The target was a Holliday junction resolvase, or possibly one domain of it; enzymes of this kind cut four-way DNA junctions.

Target sequence: MNEYEFPNELEVDVERPAKEFAKKRGWFVVKLMRCDIDSMPDDLFHRRGVTMYIEFKRPGEQPSKKQRSRHRELRAHGIPVHVCDNLDTAYDLLA

The binder was a nanobody, numbered here sequentially along its chain.

Starting sequence: QVQLQESGGGLVQAGGSLRLSCAASERISLFAFMGWFRQAPGREREFLAQITTRSGRTYYAESVKDRTTISRDNAKNTVYLEMNNLNADDTGIYFCAAYAYDSRYNDDPVDYWGQGTQVTVSS

Here is the predicted structure of the unmutated complex.
């Protein structure tokens, strides 16, 4: 019984296991708690000079138009931004 | 900002091979996936192949997987499509695409499209 792992979106999607995997693979993982800019992805991953954002979604859930616009802005500044709604994709990105 | 440029299209004989390149204006690791689609006249755009930019894992549409290869070269910011044993049904405009969301699971995954390159298969 997982008394200390109460359900939130992580129990039904990829975020929590992906971040645990990332830490084991040497990623420095940061969650942004507050931003003054709308629709920023809030999970940052750093390793060996690589920084990327991952927007986690529930299985089958797509990013909103506003999120996609923000992702394009970030990429225009050279920042990788990915969307993950399954663990297979997350493990591929973080391996 | 991100731009994709296809090359390698043109006239090909039936039974021949198609070899396309897609050069990205930025490093392809900005996206999780790159892929190829095509559109025949009067038809909807159809998925052909995709590749994960970090690991190189590939996925193909069932109708073409036996004769199609997608590959990438991250150092050149380029993705390639090879397709063999062409027939008239392969005629169309071929598009390179870059996206963050896996096309296998979603209706509209593409964030950036190339301009397209015409491929015409003659008999």
């Amino acid at each position: 019984m997982n008394e200390y792992e109460f359900p939130n979106e992580l129990e039904v999607d990829v975020e929590r296991p992906a971040k645990e995997f990332a830490k084991k693979r040497g990623w420095f993982v940061v969650k942004l708690m507050r931003c003054d800019i709308d629709s920023m992805p809030d999970d940052l991953f750093h390793r060996r000079g690589v920084t990327m954002y991952i927007e986690f979604k529930r299985p089958g859930e797509q990013p909103s138009k506003k999120q996609r616009s923000r992702h394009r802005e970030l990429r225009a500044h050279g920042i990788p931004v990915h969307v993950c709604d399954n663990l297979d994709t997350a493990y591929d990105l973080l391996a | 900002q991100v731009q994709l440029q296809e090359s390698g299209g043109g006239l090909v004989q039936a039974g021949g091979s198609l070899r396309l390149s897609c050069a990205a204006s930025e490093r392809i690791s900005l996206f999780a996936f790159m892929g190829w689609f095509r559109q025949a006249p009067g038809r909807e755009r159809e998925f052909l192949a995709q590749i994960t930019t970090r690991s190189g894992r590939t996925y193909y549409a069932e109708s073409v997987k036996d004769r199609t290869t997608i590959s990438r070269d991250n150092a050149k910011n380029t993705v390639y499509l090879e397709m063999n044993n062409l027939n008239a049904d392969d005629t169309g405009i071929y598009f390179c695409a870059a996206y963050a969301y896996d096309s296998r699971y979603n209706d509209d995954p593409v964030d950036y499209w190339g301009q397209g390159t015409q491929v015409t298969v003659s008999s």

The site on the target spanned a strand (Val81 to Val83), nearby loops (including Glu61 to Pro63 and Gly78 to Pro80), a helical face bearing Arg68, Arg72 and Arg75, and another bearing Thr89, Asp92 and Leu93. All structures and outcomes below were computed, not measured. Each round was built on the best design so far and compared with it.

The first round, Y101F/P109L in CDR3, was far superior by the score and was carried forward. Phe101 gave up tyrosine's hydrogen bonds to the target's Glu61 and Asp85 but still lay against Gln62, Pro63, Val83 and Asp85. Where proline had only grazed the target's Arg68, Leu109 made a backbone hydrogen bond to it and packed against Gln62. Either substitution could have supplied the gain.

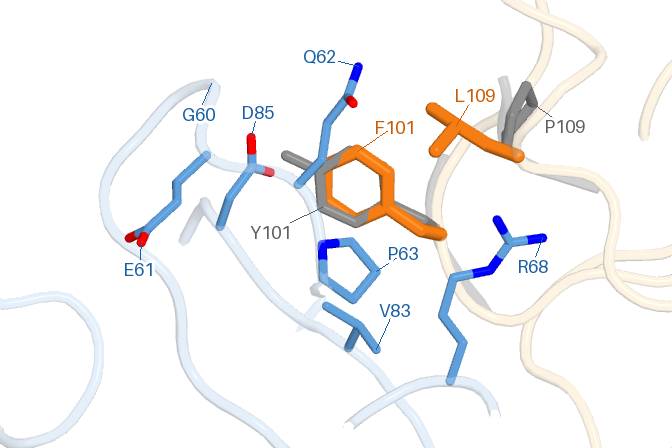
Y101F/P109L near the target's Gln62, Pro63, Arg68 and Val83, with old side chains gray, new ones orange and target residues blue. Dashes in these pictures mark polar contacts in a single prediction; only those that persist from model to model count as bonds in the text.

F31L/R54I proved superior by the score, and both substitutions were kept. In CDR1, Leu31 settled against the target's Arg75, which phenylalanine had only brushed. In CDR2, Ile54 lost arginine's hydrogen bond to the target's Leu93 backbone but removed a positive charge near its Arg47. Relief of that repulsion may have helped.

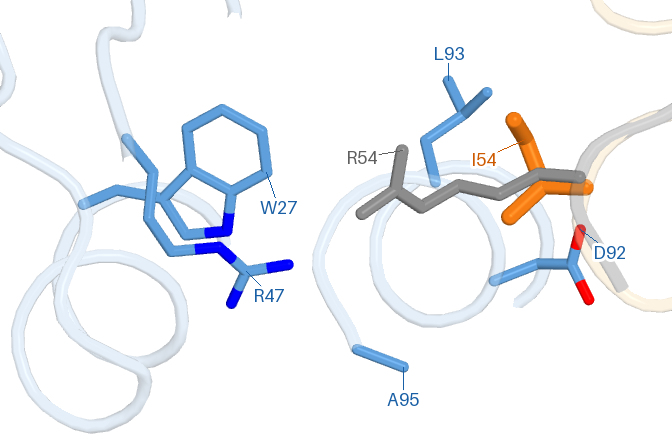
R54I near the target's Arg47, Asp92 and Leu93.

With L31Y/D111N, the design was far inferior by the score. No reliable pose emerged, so the new contacts were unknown. The pair replaced the leucine resting on the target's Arg75 and removed the charge that let CDR3's Asp111 form a salt bridge with Arg68.

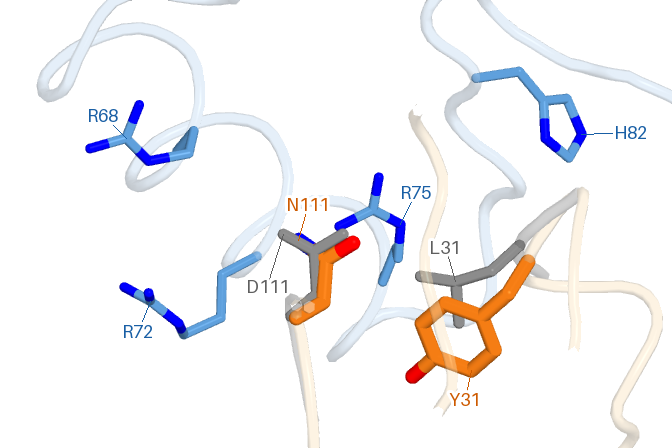
L31Y/D111N with the target's Arg68, Arg72 and Arg75.

A100D, in CDR3, also came out far inferior. Alanine had sat lightly against the target's strand, whereas aspartate formed a salt bridge with Arg75 and a hydrogen bond with His82. Meanwhile, the binder's Leu30 lost contact with the target's Gly78 and Ile79. The new bonds perhaps failed to repay the cost of enclosing a charge and disturbing neighboring packing.

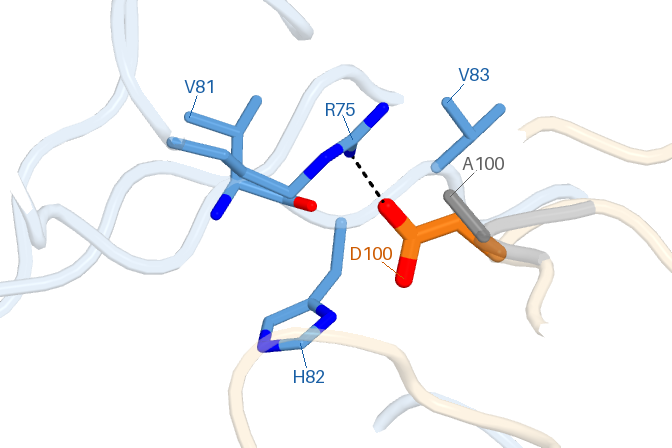
A100D beside the target's Arg75, His82 and Val83.

The score placed L109W/Y112R far below the best design so far, and the complex could not be modelled with confidence. CDR3's Tyr112 had packed against the target's Arg72 and Arg75, so arginine there might have been repelled. The bulk added at 109 was another possible cause.

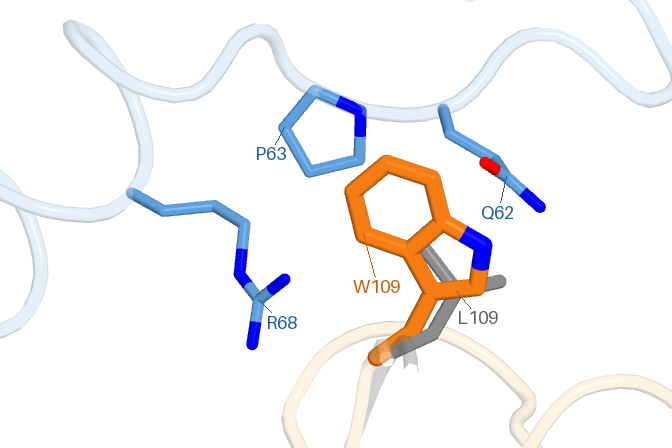
L109W with the target's Gln62, Pro63 and Arg68.

L30I/A32V, both in CDR1, was far inferior by the score. Leu30 had covered the target's Gly78, Ile79 and Pro80 and paired its backbone with Val81; isoleucine retained only Pro80. Val32 reached the target's Thr89 and Leu93 but lost alanine's backbone hydrogen bond to His82. Two side chains branching close to the backbone may have pushed the loop off the strand.

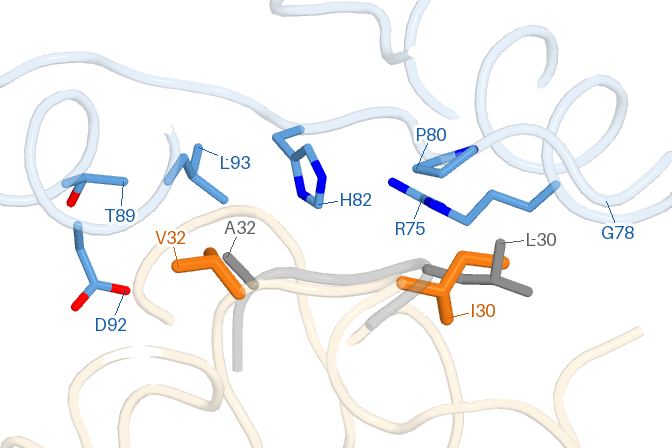
L30I/A32V near the target's Pro80, His82, Thr89 and Leu93.

L30I/Y112R likewise gave a far inferior design, with no dependable pose. It altered the binder's contact with the target's Gly78 to Pro80 loop while again putting a positive charge near Arg72 and Arg75. The two effects could not be separated.

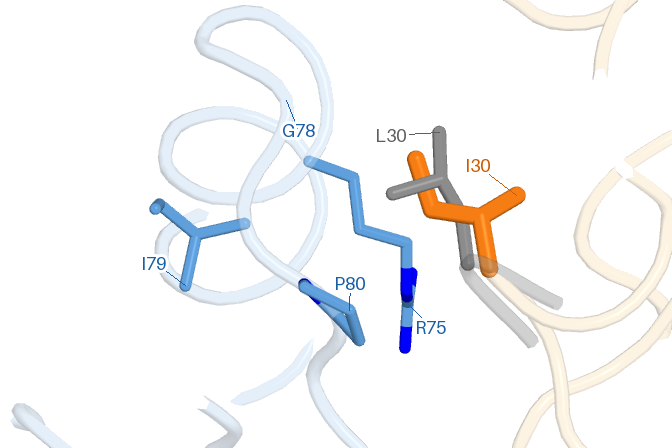
L30I with the target's Arg75, Gly78, Ile79 and Pro80.

The next round, S29L/N106A, was inferior by the score. CDR1's residue 29 only skimmed the target's Pro80 and His82, before and after, and CDR3's residue 106 lost a faint contact with Gln62. These small changes did not explain the decline.

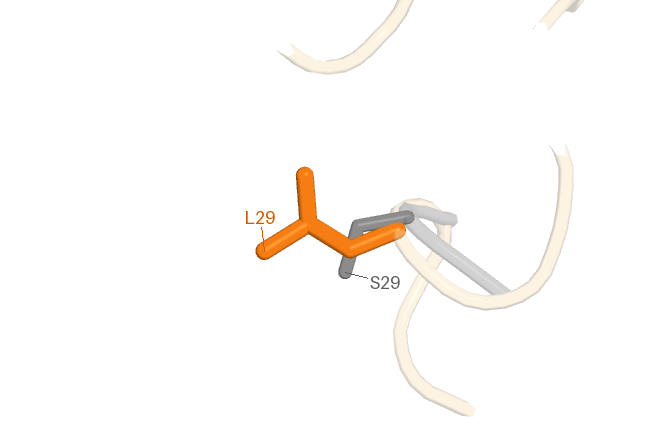
S29L, with no target residue near enough to be drawn.

S55G/A100S left the score about level and was not adopted. In CDR2, Gly55 used its backbone to replace serine's hydrogen bond to the target's Asp92. Ser100 hydrogen-bonded to the target's Arg75 and the backbones of Val81 and Val83. A small, neutral side chain thus seemed tolerable at 100, although the extra bonds brought the pair no net gain.

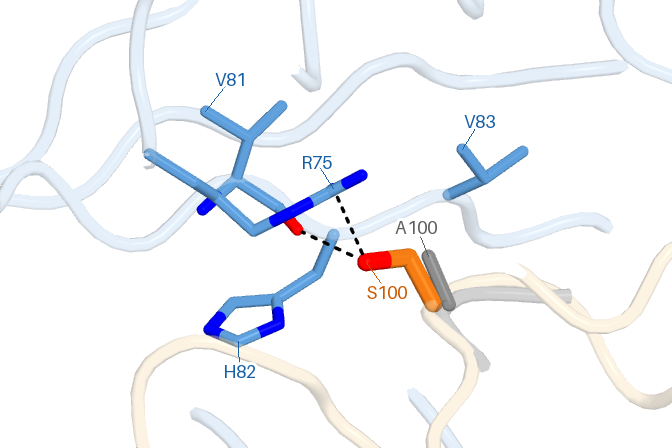
A100S beside the target's Arg75, Val81, His82 and Val83.

For L30I/R57Y, the result was far inferior by the score. Ile30 still covered the target's Gly78 to Pro80 and added Arg75, but lacked the backbone pairing with Val81. In CDR2, Arg57 had lain loosely near the target's Asp88 and Asp92, while tyrosine made no lasting contact. Losing either the pairing or the complementary charge could have mattered.

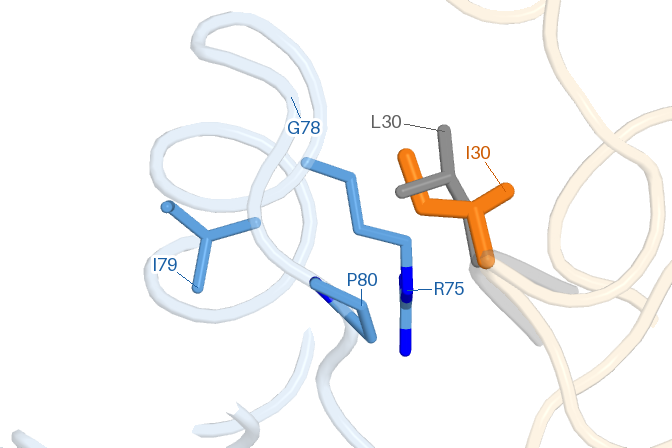
L30I against the target's Arg75 and Gly78 to Pro80.

F101T alone was inferior by the score. Phenylalanine had spread across the target's Glu61, Gln62, Pro63, Val83 and Asp85, whereas threonine only just reached Pro63 and Val83. This broad patch apparently needed a large side chain to cover it.

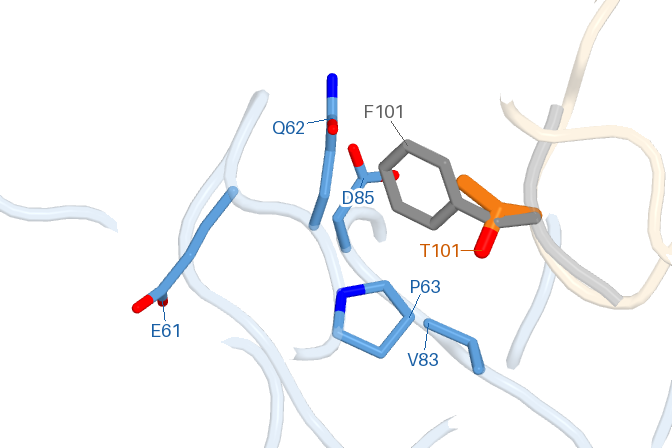
F101T facing the target's Glu61 to Pro63, Val83 and Asp85.

L31Y/L109V ranked as far inferior. Tyr31 still met the target's Arg75 and Val109 still met Gln62, but the backbone hydrogen bond from 109 to Arg68 disappeared. So did the pairing of the binder's Leu30 with the target's Val81, suggesting that both loops had shifted.

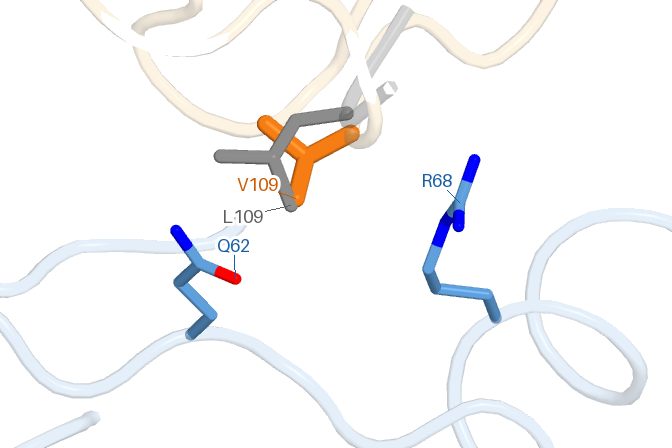
L109V near the target's Gln62 and Arg68.

T52V, in CDR2, was superior by the score and joined the best design so far. Valine only grazed the target's Asp92 and Leu93, much as threonine had grazed Asp92. However, the binder's Ala32 now packed against the target's His82 and Leu93, and Ile54 against Leu93. Exchanging a hydroxyl for a methyl group plausibly helped a nonpolar cluster close around that leucine.

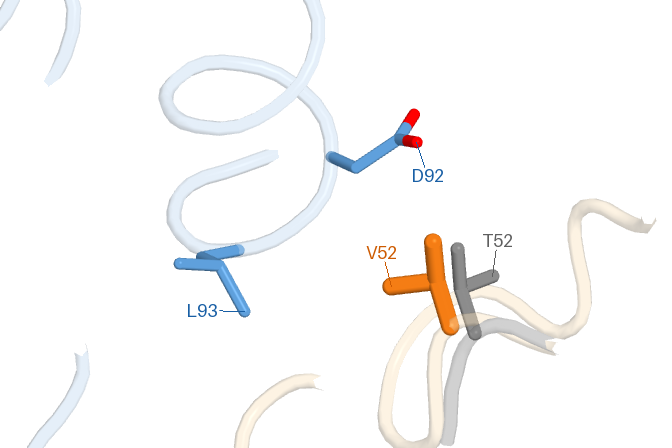
T52V near the target's Asp92 and Leu93.

L109N turned out inferior by the score. Asparagine kept leucine's contact with the target's Gln62 but not its backbone hydrogen bond to Arg68, and the binder's Tyr112 came away from Arg72. Leucine may have been better at positioning this stretch of CDR3.

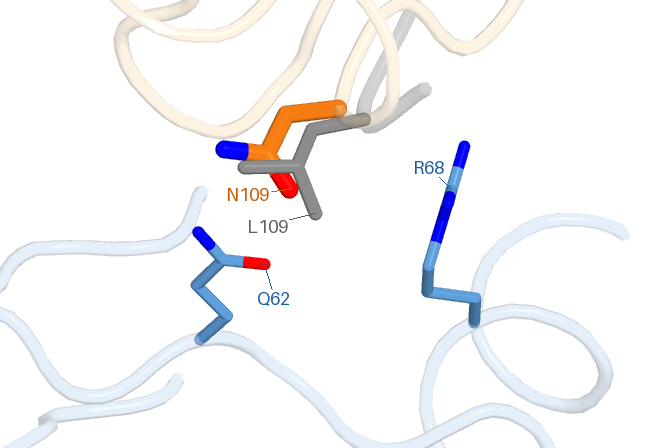
L109N near the target's Gln62 and Arg68.

By the score, L30W/D111T was far inferior, and its pose was too uncertain to interpret. Tryptophan may have crowded the target's loop around Pro80, and threonine could not reproduce Asp111's salt bridge with the target's Arg68.

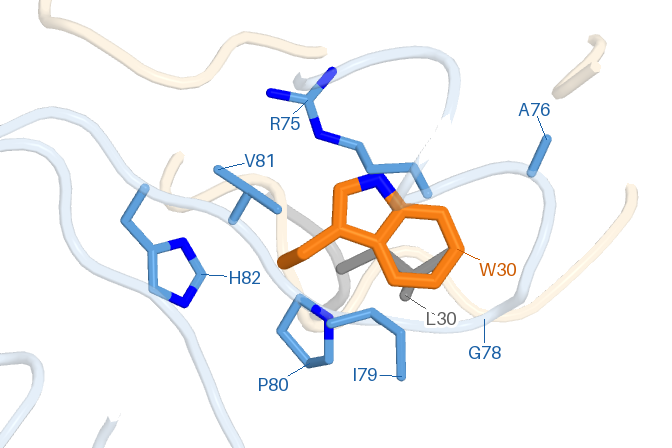
L30W, laid onto the earlier design's pose, with the target's Arg75 and Gly78 to His82.

Combining L30I/L109F produced a far inferior design. Ile30 kept the pairing with the target's Val81 this time, exchanging Pro80 for Arg75. Phe109 preserved leucine's contacts and added packing against the target's Arg68. The contacts offered little explanation for so large a drop.

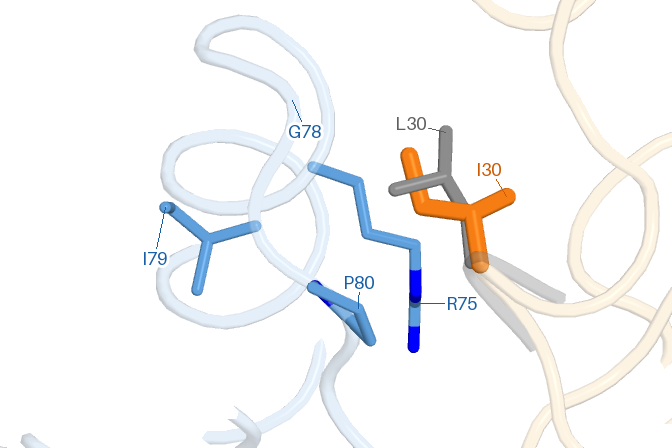
L30I beside the target's Arg75, Gly78, Ile79 and Pro80.

R27I/S55P was far inferior by the score. In CDR1, isoleucine lost Arg27's hydrogen bond to the target's Gly78 backbone. Pro55 touched the target's Asp92 as serine had, but neighboring Ile54 left Leu93, perhaps because proline constrained CDR2.

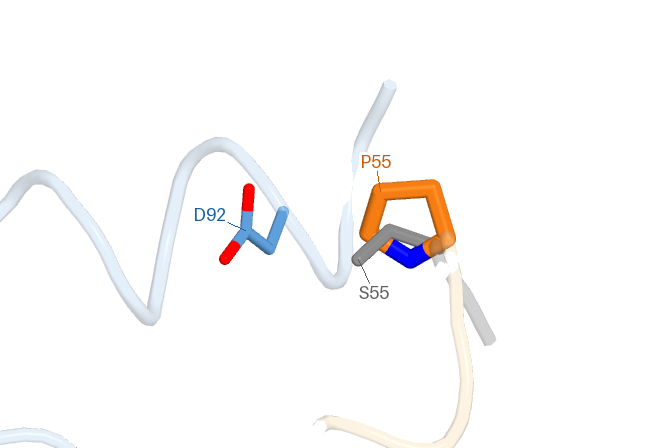
S55P beside the target's Asp92.

On its own, L109W scored as far inferior. Tryptophan kept leucine's contacts with the target's Gln62 and Arg68 and even added a hydrogen bond to Gln62. The contacts did not account for this outcome, though the large ring may have strained the loop.

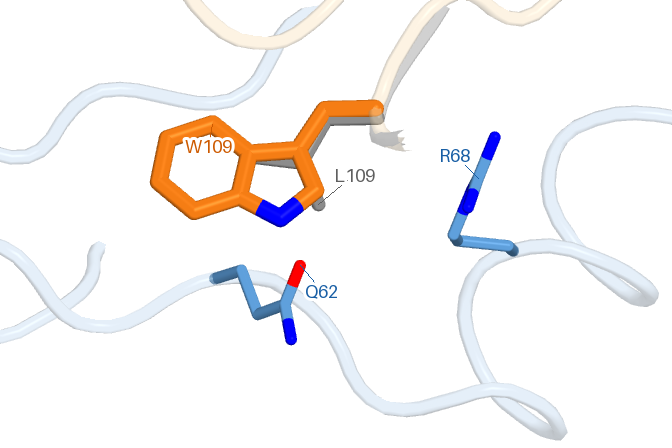
L109W near the target's Gln62 and Arg68.

F33Y/Y112E was inferior by the score. In CDR1, Tyr33 replaced phenylalanine's packing against the target's Thr89 with a hydrogen bond. Glu112 formed a salt bridge with the target's Arg72 but surrendered tyrosine's packing against both Arg72 and Arg75 and its hydrogen bond to Arg75. The new polar bonds apparently did not make up for what the rings had covered.

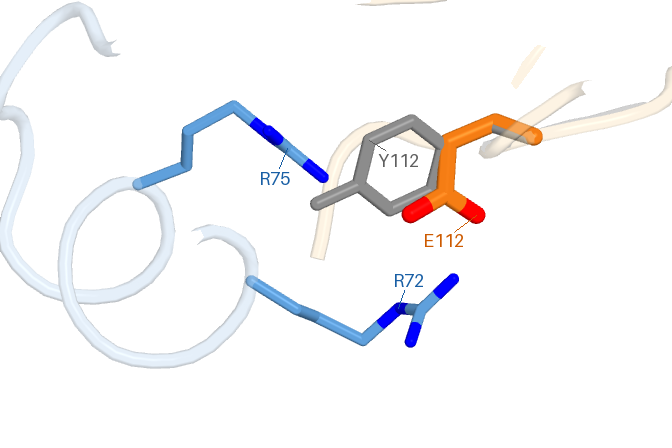
Y112E facing the target's Arg72 and Arg75.

The overall best design carried F31L/T52V/R54I/Y101F/P109L. It was far superior to the start by the score, and its interface was predicted with confidence.

Final sequence: QVQLQESGGGLVQAGGSLRLSCAASERISLLAFMGWFRQAPGREREFLAQIVTISGRTYYAESVKDRTTISRDNAKNTVYLEMNNLNADDTGIYFCAAYAFDSRYNDDLVDYWGQGTQVTVSS

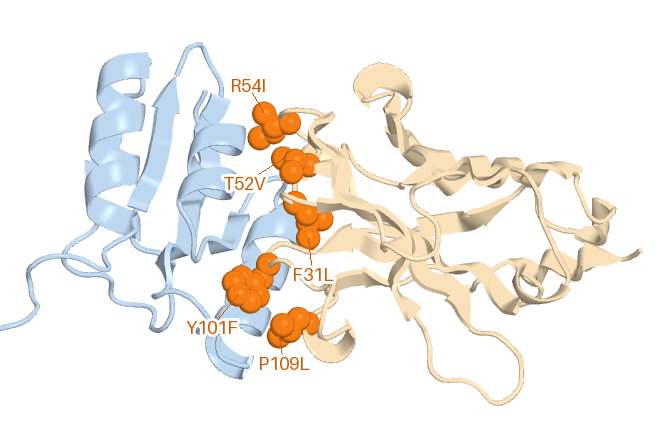
The final complex, with the target pale blue, the binder pale orange and side chains that differ from the start shown as orange spheres.

For this target, the predictions favored a binder that hydrogen-bonded to the strand through the backbones of Leu30, Ala32 and Ala100, with a small, uncharged side chain at 100. They favored a broad ring at 101 over the target's Pro63 and Val83, and nonpolar Val52 and Ile54 near its Leu93. Along the arginine-rich helix, the preferred binder residues were Leu31, Leu109, acidic Asp111 and aromatic Tyr112, while Arg27 and Arg57 met the target's Gly78 and Asp92.

Single substitutions argued against aspartate at 100, threonine at 101, and asparagine or tryptophan at 109. Replacing Leu30, Asp111 or Tyr112, or putting tyrosine at 31, always fared poorly, though these changes were tested only in pairs. Overall, the predictions favored well-fitted nonpolar side chains and intact backbone hydrogen bonds over extra bulk or additional polar contacts.